Editing a minibinder against ribosomal protein uL24

The target was uL24, a protein of the large ribosomal subunit of Methanobrevibacter. Its site was a surface of strands and loops that mixed hydrophobic, polar and charged residues. All structures and binding outcomes here were computed predictions, and none was measured.

Target sequence: MSKQPRKQRKALYNAPAHTRGKHLNVTLSKELRADIGKRSLPIRSGDTVRVLRGDFDGHEGKVIDVNYSSYKVTIEEVTLAKPDGTTTFLPVDPSNLMIIDADLDDDRRIKNKGDS

Starting design, a helical binder of 75 residues: GPPPRRYSRRELLRLAREFVRNANYIYAYYYGKDRPSAREKRRAMRRMRRIMRRLRRAGYRHLTWTALARLGLAQ

Predicted starting complex, target first:
Amino acid sequence: MSKQPRKQRKALYNAPAHTRGKHLNVTLSKELRADIGKRSLPIRSGDTVRVLRGDFDGHEGKVIDVNYSSYKVTIEEVTLAKPDGTTTFLPVDPSNLMIIDADLDDDRRIKNKGDS
Amino acid sequence: GPPPRRYSRRELLRLAREFVRNANYIYAYYYGKDRPSAREKRRAMRRMRRIMRRLRRAGYRHLTWTALARLGLAQ
């Protein structure tokens, strides 16, 4: 069955709705890890990310939107030109991203981890 | 001052149209009904990157993919 697309499905069958947003953790850059002592954070609009693989590999831009239903992220400058003369965002899988700059002034973002 | 420009307007428009032709191919890969293959998509991406490199070396250092696409789509 080597031709079957295999989507690894976590047990998201009817999980309570308030827990869904916690599944979009994105790896932090080396510099950010050193600064805050965590390896990843939940991604937010306004974070600056680097695309690690795919067609836009090496691109950096600000996160515009995070879609918690589709588990996709749209990013400034990660766009496609349409034949009608407009552009559209190409949604990116969070596993292909690394946060290189984040707003750390929001204490709620990091304080519940307990750095010991 | 701005860097020297090595391409005429006609040559720039030709490169911009080639860029858009490949960008439409990428759009078709992601959103089209009759998608090109992944190899054809990768080939289109390489051509787009090559065009950008040539233009940036010729002094168009601030040119973005979006700006070049707009040039190729405009009349």
């Amino acid at each position: 069955m080597s031709k079957q697309p295999r989507k690894q499905r976590k047990a998201l069958y009817n999980a309570p709705a308030h827990t869904r947003g916690k599944h979009l953790n994105v790896t932090l850059s080396k510099e950010l890890r050193a600064d805050i002592g965590k390896r990843s954070l939940p991604i937010r609009s306004g974070d600056t990310v680097r695309v690690l693989r795919g067609d836009f590999d090496g691109h950096e831009g600000k996160v515009i939107d995070v879609n918690y239903s589709s588990y996709k992220v749209t990013i400034e400058e990660v766009t496609l030109a349409k034949p009608d003369g407009t552009t559209t965002f190409l949604p990116v899988d969070p596993s292909n991203l690394m946060i290189i700059d984040a707003d750390l002034d929001d204490d709620r973002r990091i304080k519940n981890k307990g750095d010991s | 001052g701005p860097p020297p420009r090595r391409y005429s307007r006609r040559e720039l428009l030709r490169l911009a149209r080639e860029f858009v032709r490949n960008a439409n191919y990428i759009y078709a890969y992601y959103y089209g009904k009759d998608r090109p293959s992944a190899r054809e998509k990768r080939r289109a991406m390489r051509r787009m990157r090559r065009i950008m490199r040539r233009l940036r070396r010729a002094g168009y250092r601030h040119l973005t993919w979006t700006a070049l696409a707009r040039l190729g789509l405009a009349q």

The first variant combined the binder edits Tyr27→Phe and Arg49→Met. Tyr27, on helix 1, had rested against target Leu80, Lys82, Pro83 and Thr88, while Arg49, on helix 2, had hydrogen-bonded to the backbone of target Asp55. With both applied, predicted binding was reduced. The binder could not be placed reliably, perhaps because methionine lacked arginine's hydrogen-bond donors, though the missing tyrosine hydroxyl may also have mattered.

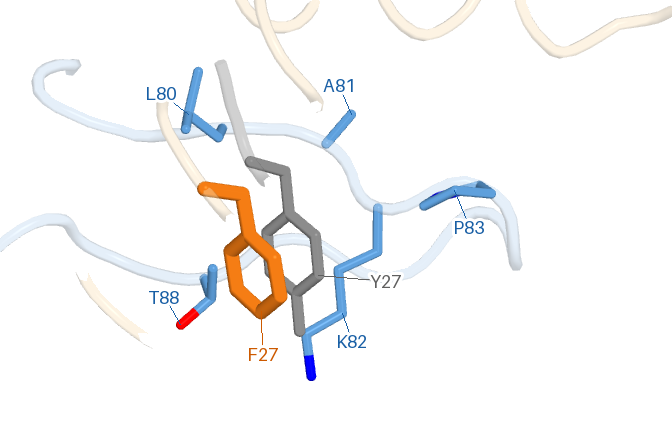
Tyr27→Phe beside target Leu80, Lys82, Pro83 and Thr88, with the old side chain gray, the new one orange and target residues blue. Throughout, dashed lines are the polar contacts of just the one model drawn; the text counts only contacts that most of the models share.

Next came Asn24→Arg, Tyr31→Arg and Arg49→Gln. On helix 1, Asn24 had grazed target Ala81 to Pro83, and Tyr31 had touched target Leu80 and bonded to the Phe89 backbone. This variant was predicted to bind worse. No dependable pose emerged, and a charge beside hydrophobic Leu80 was one possible cause.

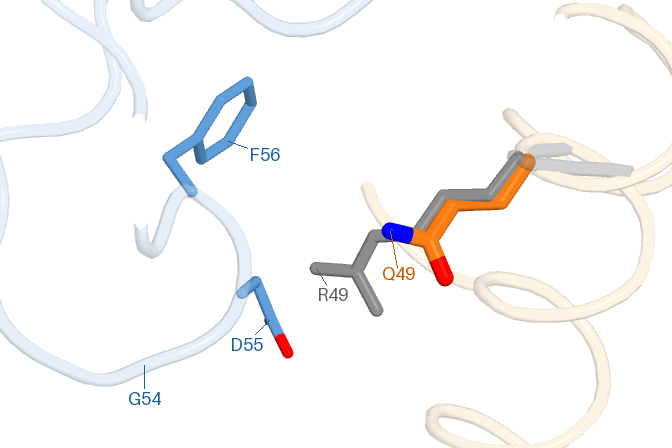
Arg49→Gln near target Gly54, Asp55 and Phe56, overlaid on the earlier pose.

Ile26→Ala was paired with Arg49→Leu. Ile26, on helix 1, had leaned on target Leu80. Predicted binding moved downward, and the starting sequence remained the working design. Placement was again uncertain. Every variant so far had removed Arg49, suggesting that its hydrogen bond mattered, although none had changed it alone.

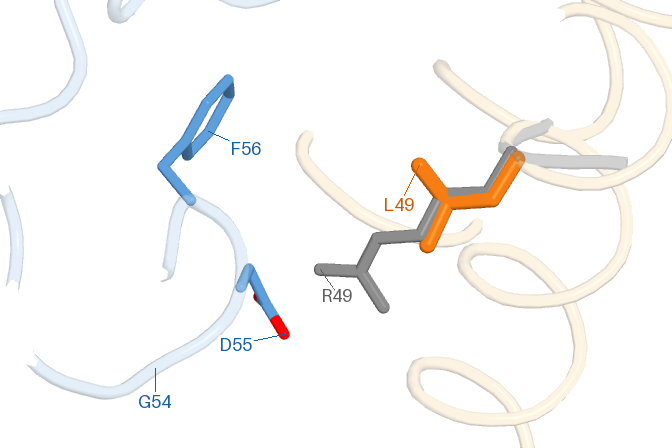
Arg49→Leu near target Gly54, Asp55 and Phe56, overlaid on the earlier pose.

Val20→Phe, Asn24→Gln and Leu73→Asn followed. Val20, on helix 1, had made no lasting contact, Asn24 only glancing ones, and Leu73, on helix 3, had touched target Gly85. Under these edits, the interaction was predicted to be favoured, and all three entered the working design. Phe20 covered target Ala81 and Gly85, Gln24 hydrogen-bonded to the Ala81 backbone, and Asn73 stayed against Gly85. Binder Tyr27 also reached Ala81, while Tyr31 lost its bond to target Phe89. The larger side chains at 20 and 24 plausibly closed a gap over small target residues.

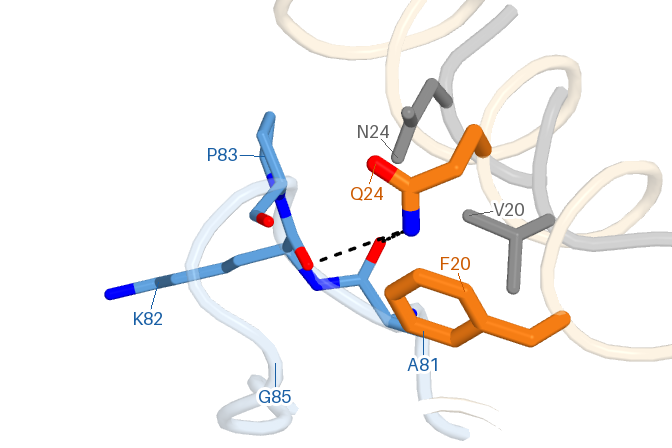
Asn24→Gln and Val20→Phe beside target Ala81, Lys82, Pro83 and Gly85.

Gln24→Thr and Tyr27→Lys changed the residue bonded to target Ala81 and the ring lying along target Leu80 to Pro83. The prediction was a far worse binder, with no trustworthy pose. Threonine may have been too short for the bond, and lysine may have been repelled by target Lys82.

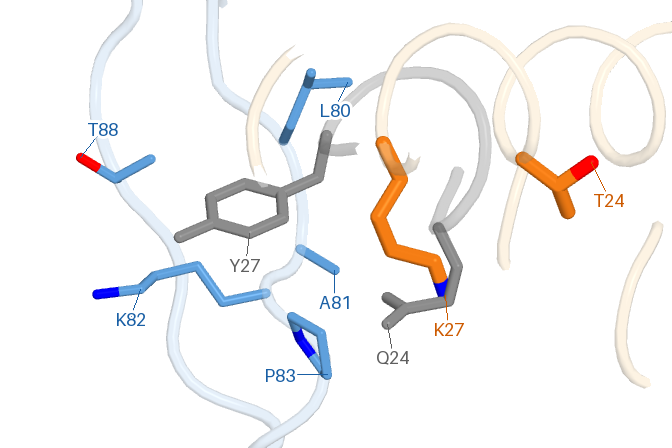
Tyr27→Lys and Gln24→Thr beside target Leu80 to Pro83 and Thr88.

Another variant carried Tyr27→Leu, Tyr30→Leu and Arg49→His. Tyr30, on helix 1, had hydrogen-bonded to target Asp55 while touching Leu80 and Leu90. Compared with the working design, these edits produced much looser modelled binding. The interface was unresolved. Leucine kept hydrophobic character but offered neither a flat ring nor a hydroxyl, which may have compounded the loss of Arg49.

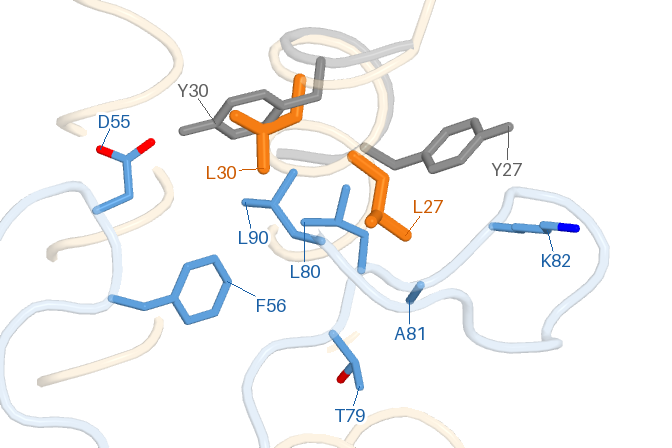
Tyr27→Leu and Tyr30→Leu near target Asp55, Leu80, Lys82 and Leu90, overlaid on the earlier pose.

Ile26→Val, Arg61→Leu and Ala69→Glu came together. Ile26 had touched target Leu80, Arg61 had sat in a loop without a regular target partner, and Ala69, on helix 3, had brushed target Ala81. With these applied, predicted binding was enhanced, and the variant became the working design. Glu69 hydrogen-bonded to target Thr79 and lay against it and Ala81, and binder Thr66 also met Thr79. Val26 only skimmed Leu80, and Leu61 remained unengaged. Glutamate's reach to a polar partner seemed the likeliest explanation, though it was not tested separately.

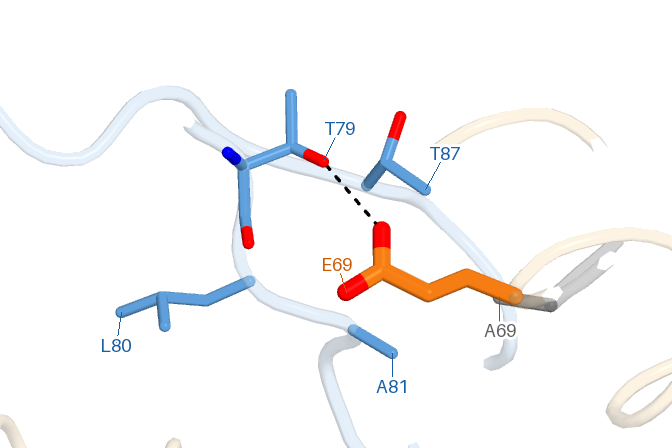
Ala69→Glu beside target Thr79, Leu80, Ala81 and Thr87.

The next edits were Phe19→Arg, Ala23→Ser and Met45→Ala. On helix 1, Phe19 had made no persistent target contact and Ala23 had just reached target Ala81. Met45, on helix 2, had pressed against target Asp55. This variant was predicted to bind far worse. Without a reliable pose, contacts could not show which edit was responsible.

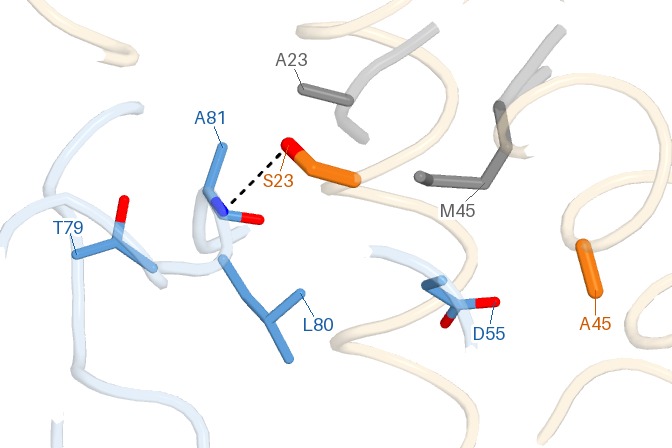
Ala23→Ser and Met45→Ala with target Asp55, Thr79, Leu80 and Ala81.

Ala23→Ser and Met45→Ala were then made in the working design, leaving Phe19 intact. Predicted binding moved steeply downward, and placement stayed uncertain. The arginine at 19 was therefore not required for the loss.

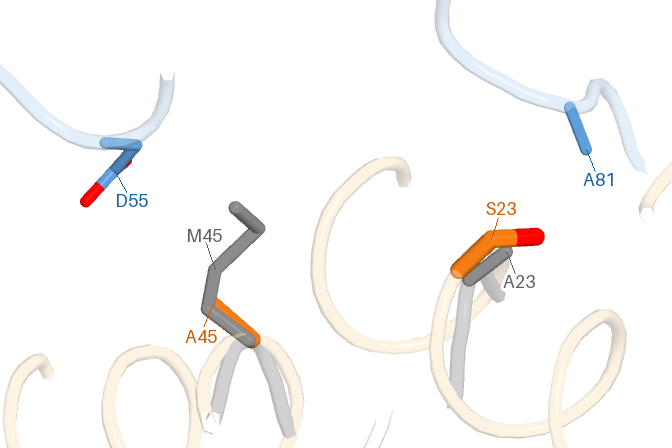
Met45→Ala and Ala23→Ser near target Asp55 and Ala81, overlaid on the earlier pose.

Phe19→Arg and Met45→Ala formed another pairing, with Ala23 retained. Under these edits, the interaction was expected to be strongly disfavoured, again without a settled pose. Met45→Ala was common to all three related variants, suggesting that alanine left a gap against target Asp55.

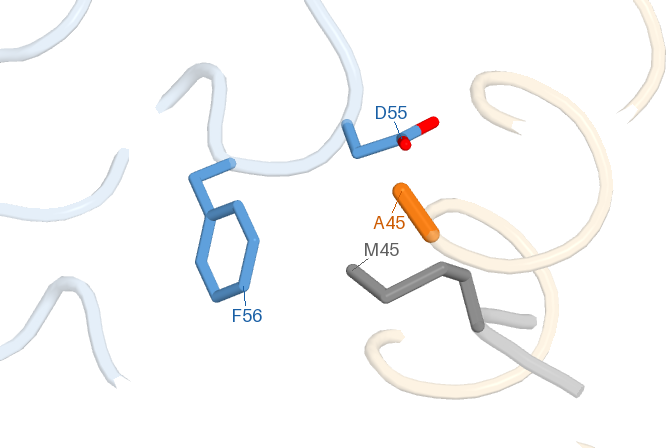
Met45→Ala near target Asp55 and Phe56, overlaid on the earlier pose.

Phe20→Met, Lys41→Glu and Met45→Gln were tried next. Phe20 had covered target Ala81, and Lys41, on helix 2, had formed a salt bridge with target Asp55, which Met45 also touched. The result was a far worse predicted binder. Its position was undetermined, but glutamate facing aspartate could have turned attraction into repulsion.

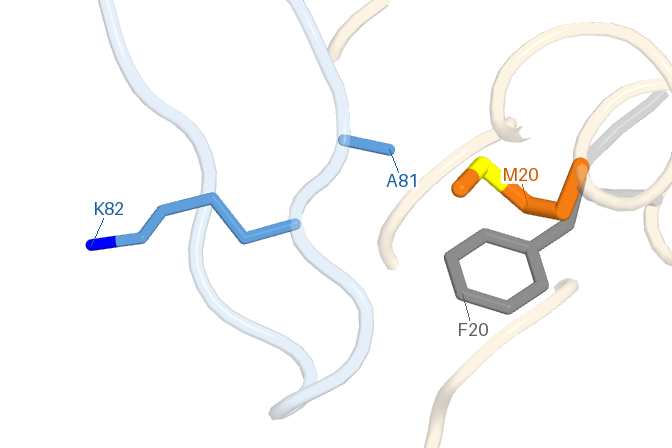
Phe20→Met near target Ala81 and Lys82, overlaid on the earlier pose.

Thr64→Val, Glu69→Ala and Asn73→Leu altered helix 3 and the loop before it. The old residues had hydrogen-bonded to target Glu77, Thr79 and the Gly85 backbone, respectively. Relative to the working design, computed binding was much looser. No clear pose was found, possibly because none of the new side chains could make those bonds.

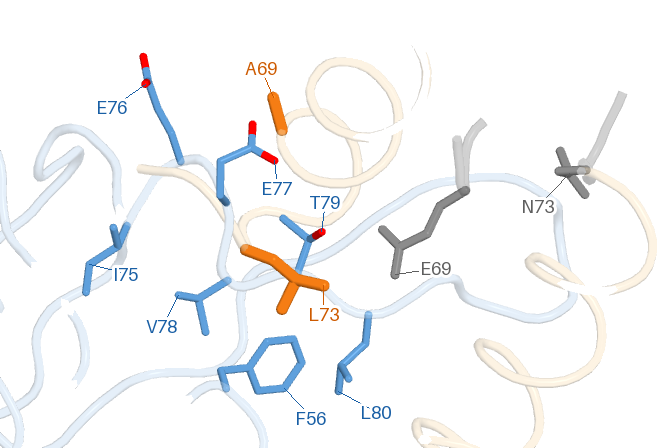
Glu69→Ala and Asn73→Leu with target Phe56 and Ile75 to Leu80, overlaid on the earlier pose.

Phe20→Glu, Gln24→Met and Arg49→Thr followed. Phe20 and Gln24 had both engaged target Ala81, and Arg49 had by now bonded to the backbones of target Asp55 and Asp57. With these applied, predicted binding was greatly reduced. The binder had no assured placement, perhaps because aromatic packing and hydrogen bonds were given up together.

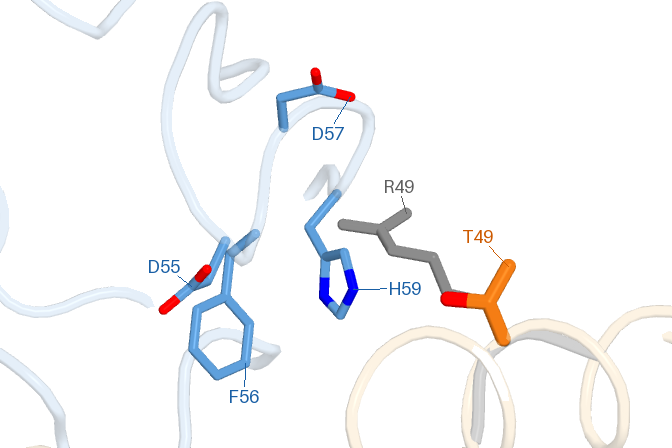
Arg49→Thr near target Asp55, Phe56, Asp57 and His59, overlaid on the earlier pose.

Tyr27→Gln, Met45→Ile and Asn73→Arg changed one residue on each helix. These had contacted target Leu80 to Pro83, Asp55 and Gly85, respectively. The variant was modelled as binding far worse. Its contacts were too uncertain to explain this, though losing the ring or exchanging flexible methionine for branched isoleucine could have spoiled the fit.

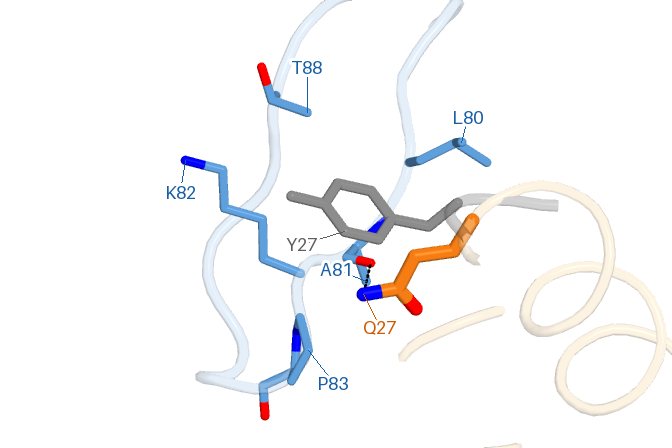
Tyr27→Gln beside target Leu80 to Pro83 and Thr88.

Tyr27→Asp and Glu69→Met replaced the same ring and the hydrogen-bond partner of target Thr79. Predicted binding moved sharply downward. Asp27 formed a salt bridge with target Lys82 and a hydrogen bond to Thr88, and Met69 lay on target Leu80 and Ala81. Binder Phe20 and Gln24 gained contact with target Pro83, and binder Tyr30 with target Pro91. However, Tyr30 and Tyr31 left target Leu80, and binder Thr64 lost its bond to target Glu77. The new salt bridge apparently could not repay the lost aromatic packing and hydrogen bonds.

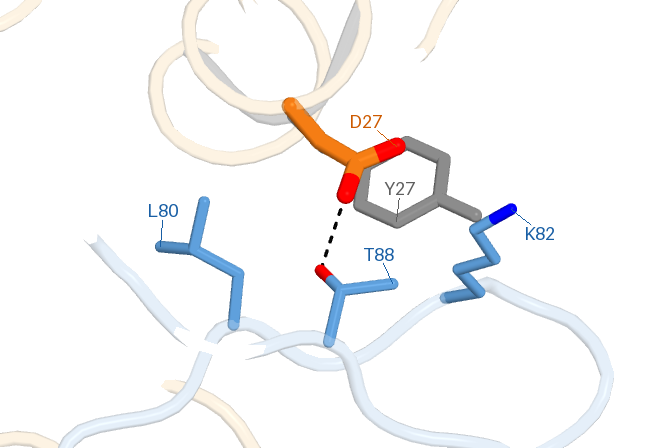
Tyr27→Asp near target Leu80, Lys82 and Thr88, with the old binder overlaid on the new pose.

Phe19→Arg and Ala23→Ser were then combined, changing a residue with no stable target contact and one that had brushed target Ala81. Under these edits, the interaction was predicted to be strongly favoured, and both joined the working design. Ser23 hydrogen-bonded to the Ala81 backbone, while Arg19 found no steady target partner. Binder Gln24 settled against Ala81, and binder Trp65 and Glu69 bonded to the backbones of target Thr79 and Ala81, respectively. Binder Tyr31 and Thr64 lost their packing against target Leu80 and Glu77. Serine's small hydroxyl probably suited the exposed strand backbone, although Arg19 may have contributed. The earlier variant carrying these edits plus Met45→Ala had fared far worse, which isolated that edit as damaging.

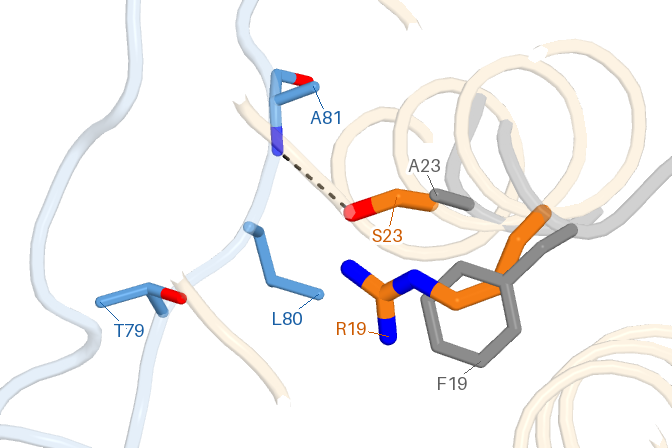
Ala23→Ser and Phe19→Arg with target Thr79, Leu80 and Ala81.

This variant was the best overall, predicted to bind far better than the start: GPPPRRYSRRELLRLARERFRNSQYVYAYYYGKDRPSAREKRRAMRRMRRIMRRLRRAGYLHLTWTALERLGNAQ

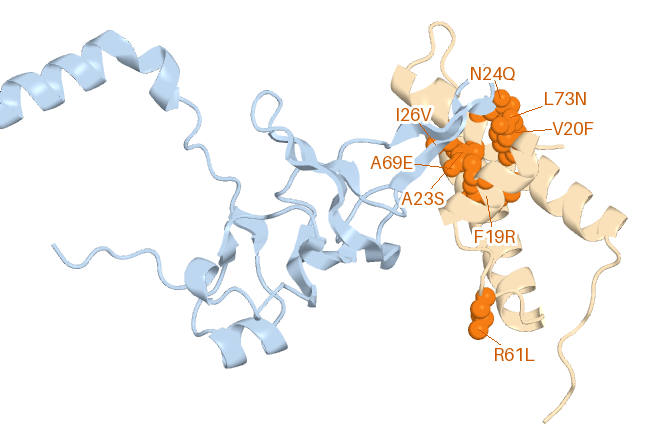
The final complex, with the target pale blue, the binder pale orange and side chains that differ from the start as orange spheres.

The predictions favoured a binder that surrounded target Thr79 to Gly85 with both packing and hydrogen bonds. Aromatic residues at binder positions 20, 27 and 30 covered target Ala81, Leu80 and nearby Leu90. A small hydroxyl at 23, amides at 24 and 73, threonine at 66 and glutamate at 69 supplied hydrogen bonds, many to the target backbone. Binder Trp65 added another while resting on target Phe56, His59 and Glu77.

At the acidic loop holding target Asp55 and Asp57, the favoured designs kept long positive side chains at binder positions 41 and 49 and methionine at 45. The clearest thing to avoid was alanine at 45. On the less direct evidence of combined edits, the predictions also argued against replacing Tyr27 or Arg49, placing an acid at 41, and stripping the polar groups from 64, 69 and 73.